Designing a minibinder for an Spx/MgsR family regulator

The target is a transcriptional regulator of the Spx/MgsR family from Rosenbergiella.

Target sequence: MTQVTAPTLTLYGIKTCDTVRKARKFLAEFPIDAAYHDFRQQGLDETLLDQLIQGLGVKALLNTRGTTWRSLSDEQKQSASDPAAARQIMLEHPAVIKRPVLVREDGEMLVGFDTAVWSSFIQGGR

Starting binder, 89 residues: SEELLRRADELFERALREGSETLMYQARYYYEQAAFLAAGISPEDLPNLGKVPPMPSRDEFKDNLHQLIEMYPNTEYARKARAMLEFLQ

The site includes a helical stretch of the target bearing Thr67, Thr68, Arg70 and Ser71, along with its charged Asp18, Lys22, Arg40, Arg65 and Arg99. The binder meets it with helices 2 and 3 and the loop between them.

All structures and binding outcomes here are computed, not measured. Each design is made from the best so far, called the incumbent, and compared with it.

1. Q: What is the consequence of D45E for binding?

A: Predicted binding is essentially unaltered, so the incumbent stays. In the binder's loop, Asp45 rests against target Ser73 and hydrogen-bonds to the backbone of target Asp74, close to that residue's negative charge. The longer Glu45 keeps no lasting contact. Relief from repulsion may offset the loss, or these contacts may matter little.

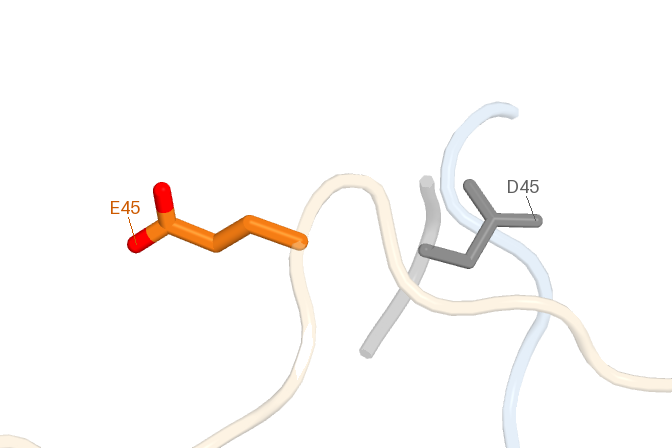
D45E, with the old binder overlaid on the new pose, the old side chain gray and the new orange; target residues, otherwise blue, are too distant to appear. Here and below, any dashes link polar atoms that lie close in one sampled model; the description keeps to bonds found in a majority of the models.

2. Q: Does F36A favour or disfavour binding?

A: It strongly disfavours predicted binding and is dropped. Phe36, on binder helix 2, lies against target Thr67, Arg70 and Ser71. With alanine, no reliable bound arrangement emerges, probably because a methyl group cannot cover the surface that the ring does.

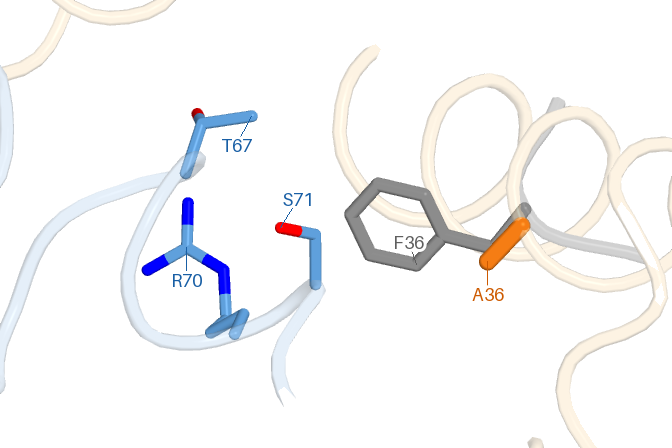
F36A overlaid on the earlier pose, with target Thr67, Arg70 and Ser71.

3. Q: Can you tell me whether M71L damages the interface?

A: No, it is predicted to benefit binding, and it joins the incumbent. Met71, on binder helix 3, only grazes target Thr67, Thr68 and Ser71. Leu71 settles against target Thr67, as does binder Leu68. This closer nonpolar fit seems to outweigh the loss of binder Asp45's hydrogen bond and of binder Lys62's packing against target Asp18.

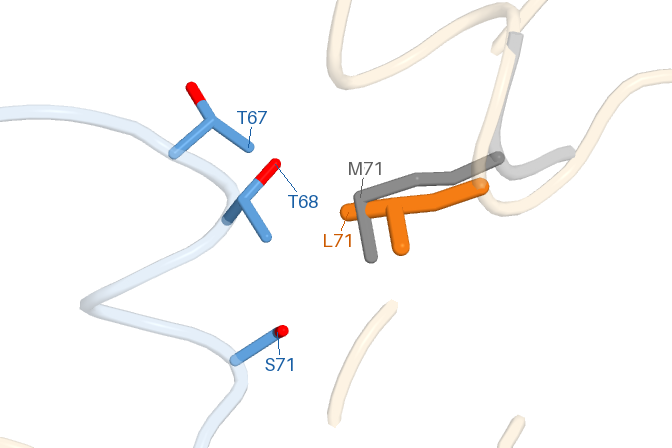
M71L beside target Thr67, Thr68 and Ser71.

4. Q: If you try L71F, what outcome do you anticipate?

A: A steep decline in predicted binding, so Leu71 stays. Leucine fits against target Thr67, whereas the phenylalanine design cannot be placed with confidence. Both are hydrophobic, which suggests that the rigid ring is too bulky here.

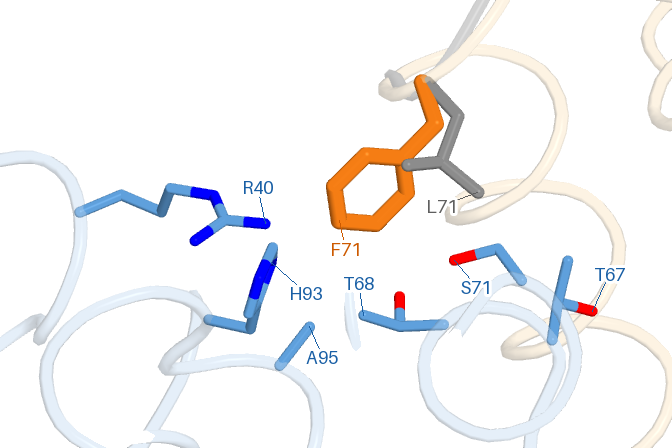
L71F overlaid on the earlier pose, with target residues including Thr67, Thr68 and Ser71.

5. Q: Does the design with F36Y and D59N bind better or less well than the incumbent?

A: Far less well in the prediction, with no dependable pose, and neither change is kept. Tyrosine adds a hydroxyl where binder Phe36 meets target Thr67, Arg70 and Ser71. Asparagine removes the charge that pairs Asp59, on binder helix 3, with target Lys22. Either change, or both, could be responsible.

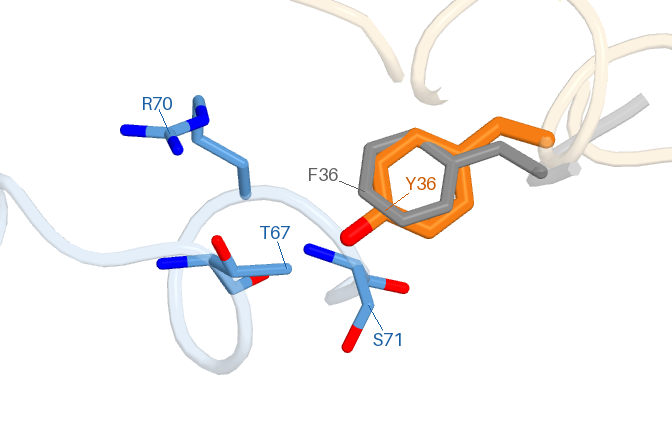
F36Y overlaid on the earlier pose, with target Thr67, Arg70 and Ser71.

6. Q: How would you summarise the effect of I41L?

A: Enhanced binding is predicted, and Leu41 is carried forward. Both side chains at this binder loop position touch target Ser71, but binder Asp45 now regains its hydrogen bond to the backbone of target Asp74. Leucine branches farther from the main chain, which may let the loop sit more comfortably.

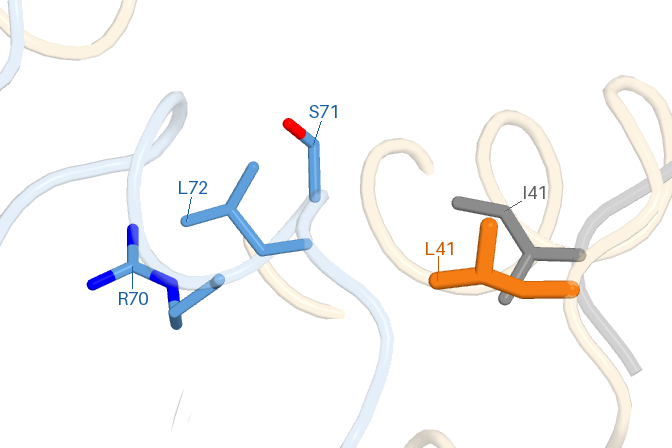
I41L beside target Arg70, Ser71 and Leu72.

7. Q: Is Q67Y favourable or unfavourable for binding?

A: It is modelled as highly unfavourable and is discarded. Gln67, on binder helix 3, hydrogen-bonds to the target backbone at Thr67 and Thr68 and to the Thr68 side chain, while touching target Ala95. Tyrosine yields no convincing complex, presumably because its large ring cannot reproduce the amide's bonds.

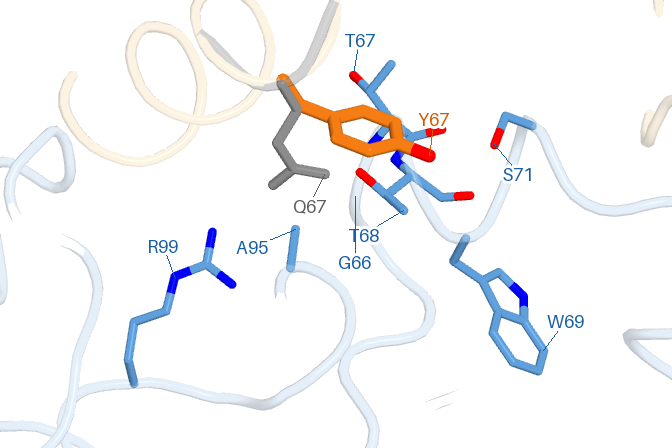
Q67Y overlaid on the earlier pose, with target residues including Thr67, Thr68 and Ala95.

8. Q: Does K62N damage the interface?

A: No, binding is expected to hold, though the incumbent keeps Lys62. On binder helix 3, a salt bridge to target Asp18 becomes a hydrogen bond to the same residue, and binder Asn64 gains packing against target Thr67. A neutral polar partner apparently serves about as well as a positive one.

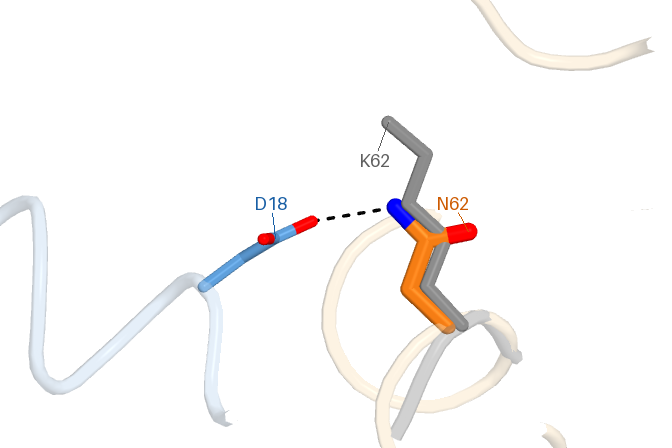
K62N beside target Asp18.

9. Q: What would you anticipate from E60S together with Q67D?

A: A large decline in computed binding, with no trustworthy pose, so both are dropped. On binder helix 3, serine cannot replace Glu60's salt bridge to target Arg65. Aspartate is shorter than binder Gln67 and lacks its hydrogen-bond donor, so it probably suits target Thr67 and Thr68 poorly. The two effects cannot be separated.

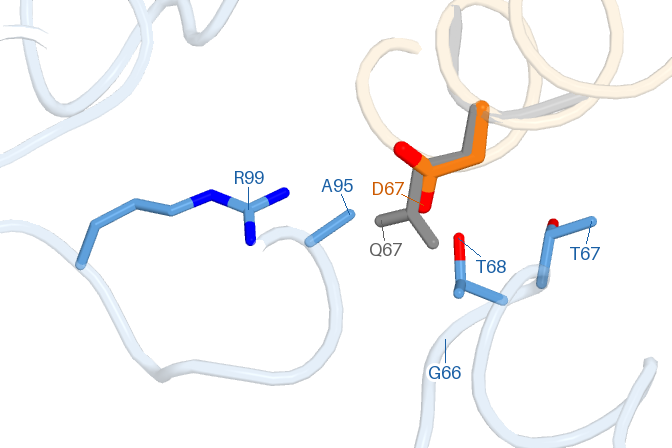
Q67D overlaid on the earlier pose, with target residues including Thr67, Thr68 and Ala95.

10. Q: How well does the A83E design bind compared with the incumbent?

A: It is predicted to bind far less well and is set aside. Neither alanine nor glutamate at this position on binder helix 4 has a sustained contact with the target, yet the pose shifts. The contacts do not explain this result.

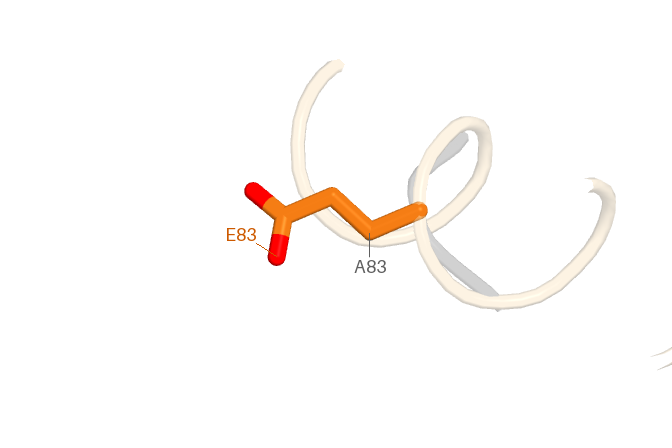
A83E, with the old binder overlaid on the new pose and no target residue in range.

11. Q: What is the binding consequence of F36M?

A: Reduced binding is predicted, so Phe36 stays. Methionine still reaches target Arg70 and Ser71, but both it and binder Leu68 lose target Thr67. A flexible hydrophobic chain seems to replace the ring only in part, though at less cost than alanine.

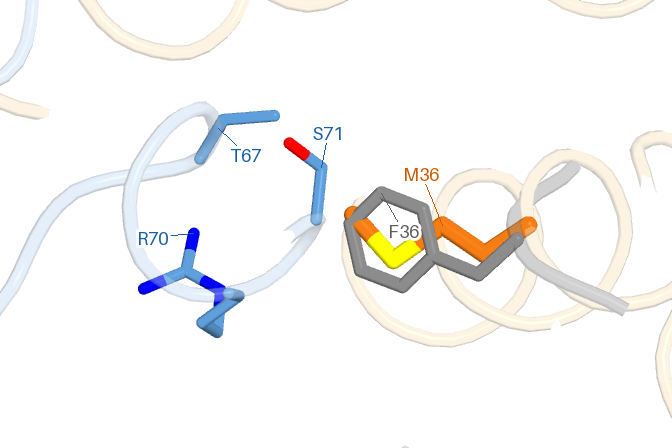
F36M beside target Thr67, Arg70 and Ser71.

12. Q: Do E32M and L41Y together favour or disfavour binding?

A: They heavily disfavour modelled binding, leave the pose uncertain and are not kept. Glu32, on binder helix 2, hydrogen-bonds to target Thr67 and forms a salt bridge with target Arg70, roles methionine cannot fill. Tyrosine may also crowd the spot where binder Leu41 meets target Ser71. Each change's share is unknown.

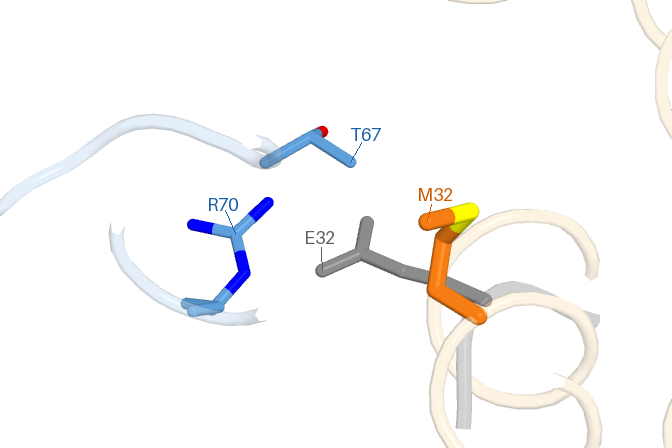
E32M overlaid on the earlier pose, with target Thr67 and Arg70.

13. Q: Can you say whether T22S harms the interface?

A: No harm is predicted: binding stays about level, and the incumbent stands. Neither threonine nor serine at this position on binder helix 2 engages the target steadily, so losing a methyl group plausibly matters little.

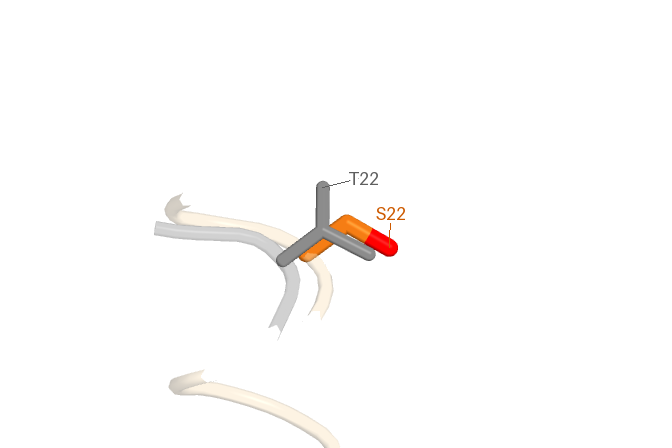
T22S, with no target residue near enough to draw.

14. Q: If you try E32R with K62R, what do you expect?

A: A sharp fall in predicted binding, with no reliable placement, so neither is retained. Arginine at binder position 32 replaces an attraction to target Arg70 with a likely repulsion. At binder position 62 it preserves the positive charge facing target Asp18. The charge reversal is the likelier cause, but it is not tested alone.

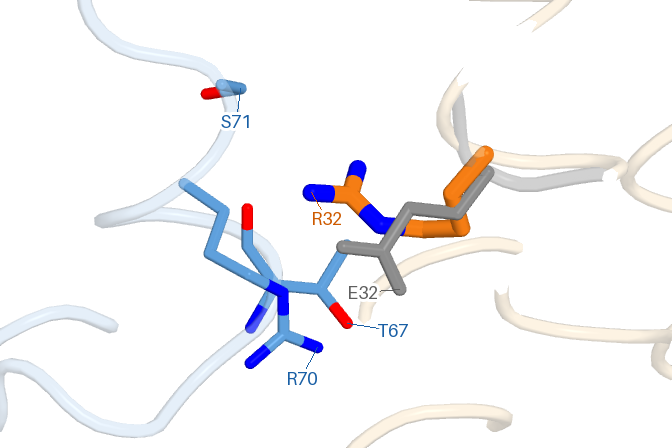
E32R overlaid on the earlier pose, with target Thr67, Arg70 and Ser71.

15. Q: Does the D59Y design bind more or less tightly than the incumbent?

A: Much less tightly, as modelled, so Asp59 stays. Although near the like charge of target Asp18, this binder aspartate forms a salt bridge with target Lys22. Tyrosine merely brushes target Thr19, and the pose moves. Lost charge and added bulk may both contribute.

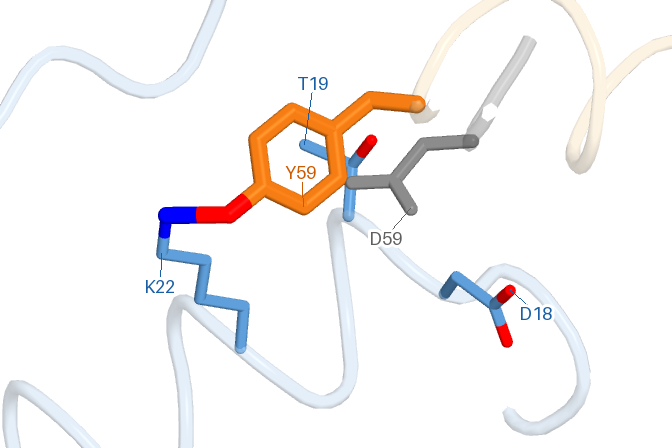
D59Y beside target Asp18, Thr19 and Lys22.

16. Q: How would you summarise the effect of R28Q with E70D?

A: Predicted binding is enhanced, and both enter the incumbent. On binder helix 2, Gln28 makes no lasting contact but removes a positive charge near target Arg70, against which binder Tyr29 now rests. On binder helix 3, the shorter Asp70 keeps the salt bridge to target Arg40 while giving up packing there. Target Thr67 gains packing from binder Asn64 and loses it from binder Leu71. Reduced repulsion is a plausible explanation, but neither change can be credited alone.

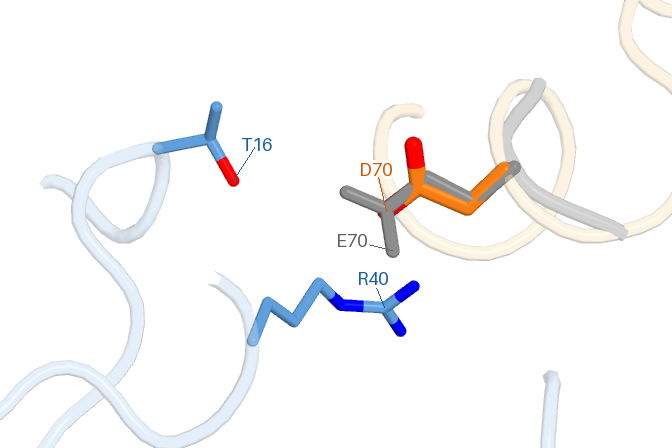
E70D beside target Thr16 and Arg40.

17. Q: Do L41Q and N64H work for or against binding?

A: Strongly against it in the prediction, which finds no credible pose, and both are rejected. Glutamine puts a polar group where binder Leu41 touches target Ser71. Asn64, on binder helix 3, nestles against target Gly66 and Thr67 and hydrogen-bonds to the latter's backbone, where a histidine ring may not fit. Either could account for the loss.

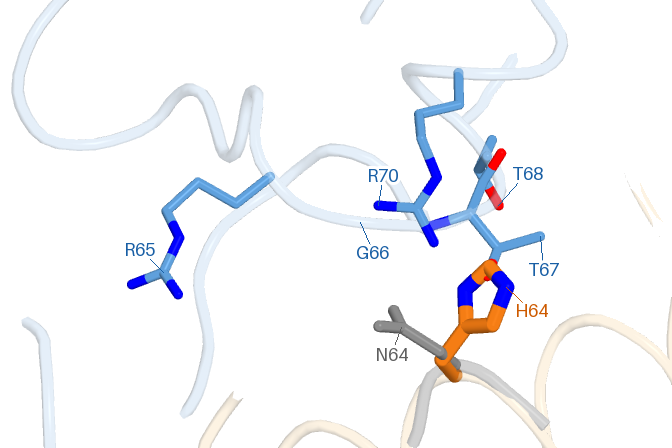
N64H overlaid on the earlier pose, with target residues including Gly66 and Thr67.

18. Q: Does A83E damage the interface of the present incumbent?

A: No, computed binding holds about level, and Ala83 stays. Again, neither side chain has a steady target contact. The same change is very costly in design 10, before R28Q and E70D, so its effect may depend on the surrounding sequence or reflect variability in the prediction.

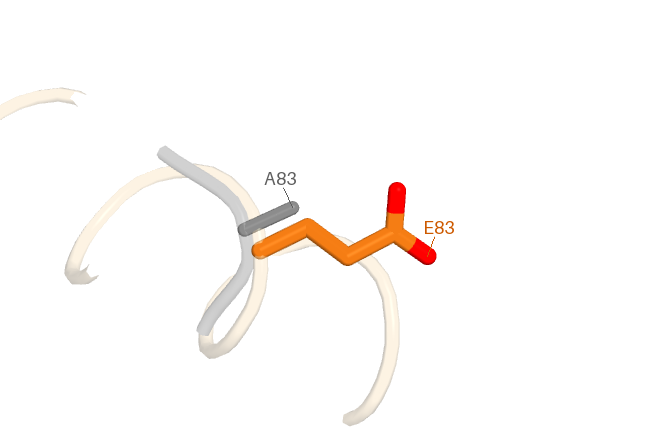
A83E, with no target residue near enough to draw.

19. Q: What outcome do you anticipate for L41H with L68H?

A: A large decline in predicted binding, so the incumbent stays. Binder Leu41 and Leu68 lie against target Ser71 and Thr67, respectively. With histidines the binder adopts a different pose, its His41 hydrogen-bonding to target Thr16 and its His68 scarcely reaching target Arg70. Polar rings probably substitute poorly for one or both leucines.

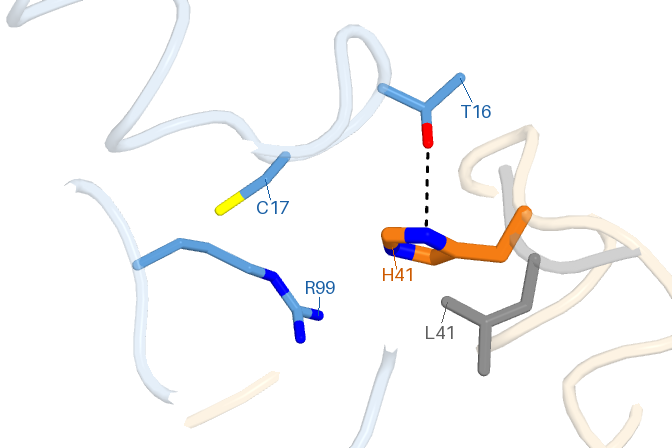
L41H, with the old binder overlaid on the new pose, beside target Thr16, Cys17 and Arg99.

The best overall is design 16, which carries R28Q, I41L, E70D and M71L. It is predicted to bind far better than the starting binder, with a confidently modelled interface.

Final sequence: SEELLRRADELFERALREGSETLMYQAQYYYEQAAFLAAGLSPEDLPNLGKVPPMPSRDEFKDNLHQLIDLYPNTEYARKARAMLEFLQ

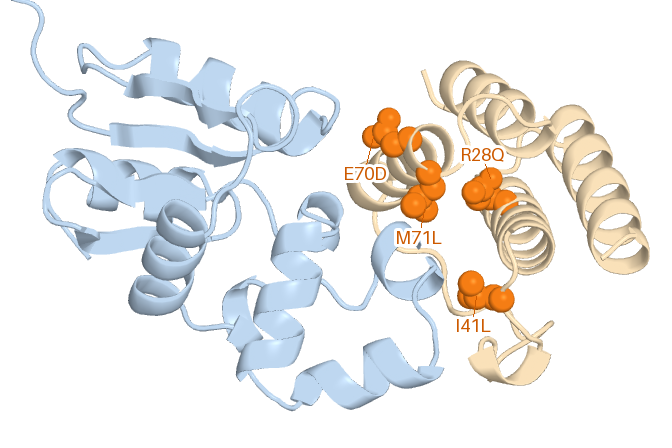
The final complex, with the target pale blue, the binder pale orange and side chains that differ from the start as orange spheres.

What does this target want from a binder? The predictions favour closely fitted hydrophobic side chains around target Thr67, Arg70 and Ser71: phenylalanine at binder position 36 and leucine at 41 and 71, although Leu71's direct contact does not persist. They also favour the hydrogen-bonding amide of binder Gln67 at target Thr67 and Thr68, and binder Asp59 opposite target Lys22.

Support for binder Glu32, Glu60 and Asp70, which pair with target Arg70, Arg65 and Arg40 respectively, comes only from combined changes. The same holds for the binder's neutral Gln28, compact Asn64 and nonpolar Leu68. Binder positions 22, 45 and 62 tolerate the single changes tried.

The predictions argue against aromatic rings at binder positions 59, 67 and 71, and against removing the ring at 36. More tentatively, they disfavour positive charge near target Arg70 and polar replacements for the binder's interface leucines.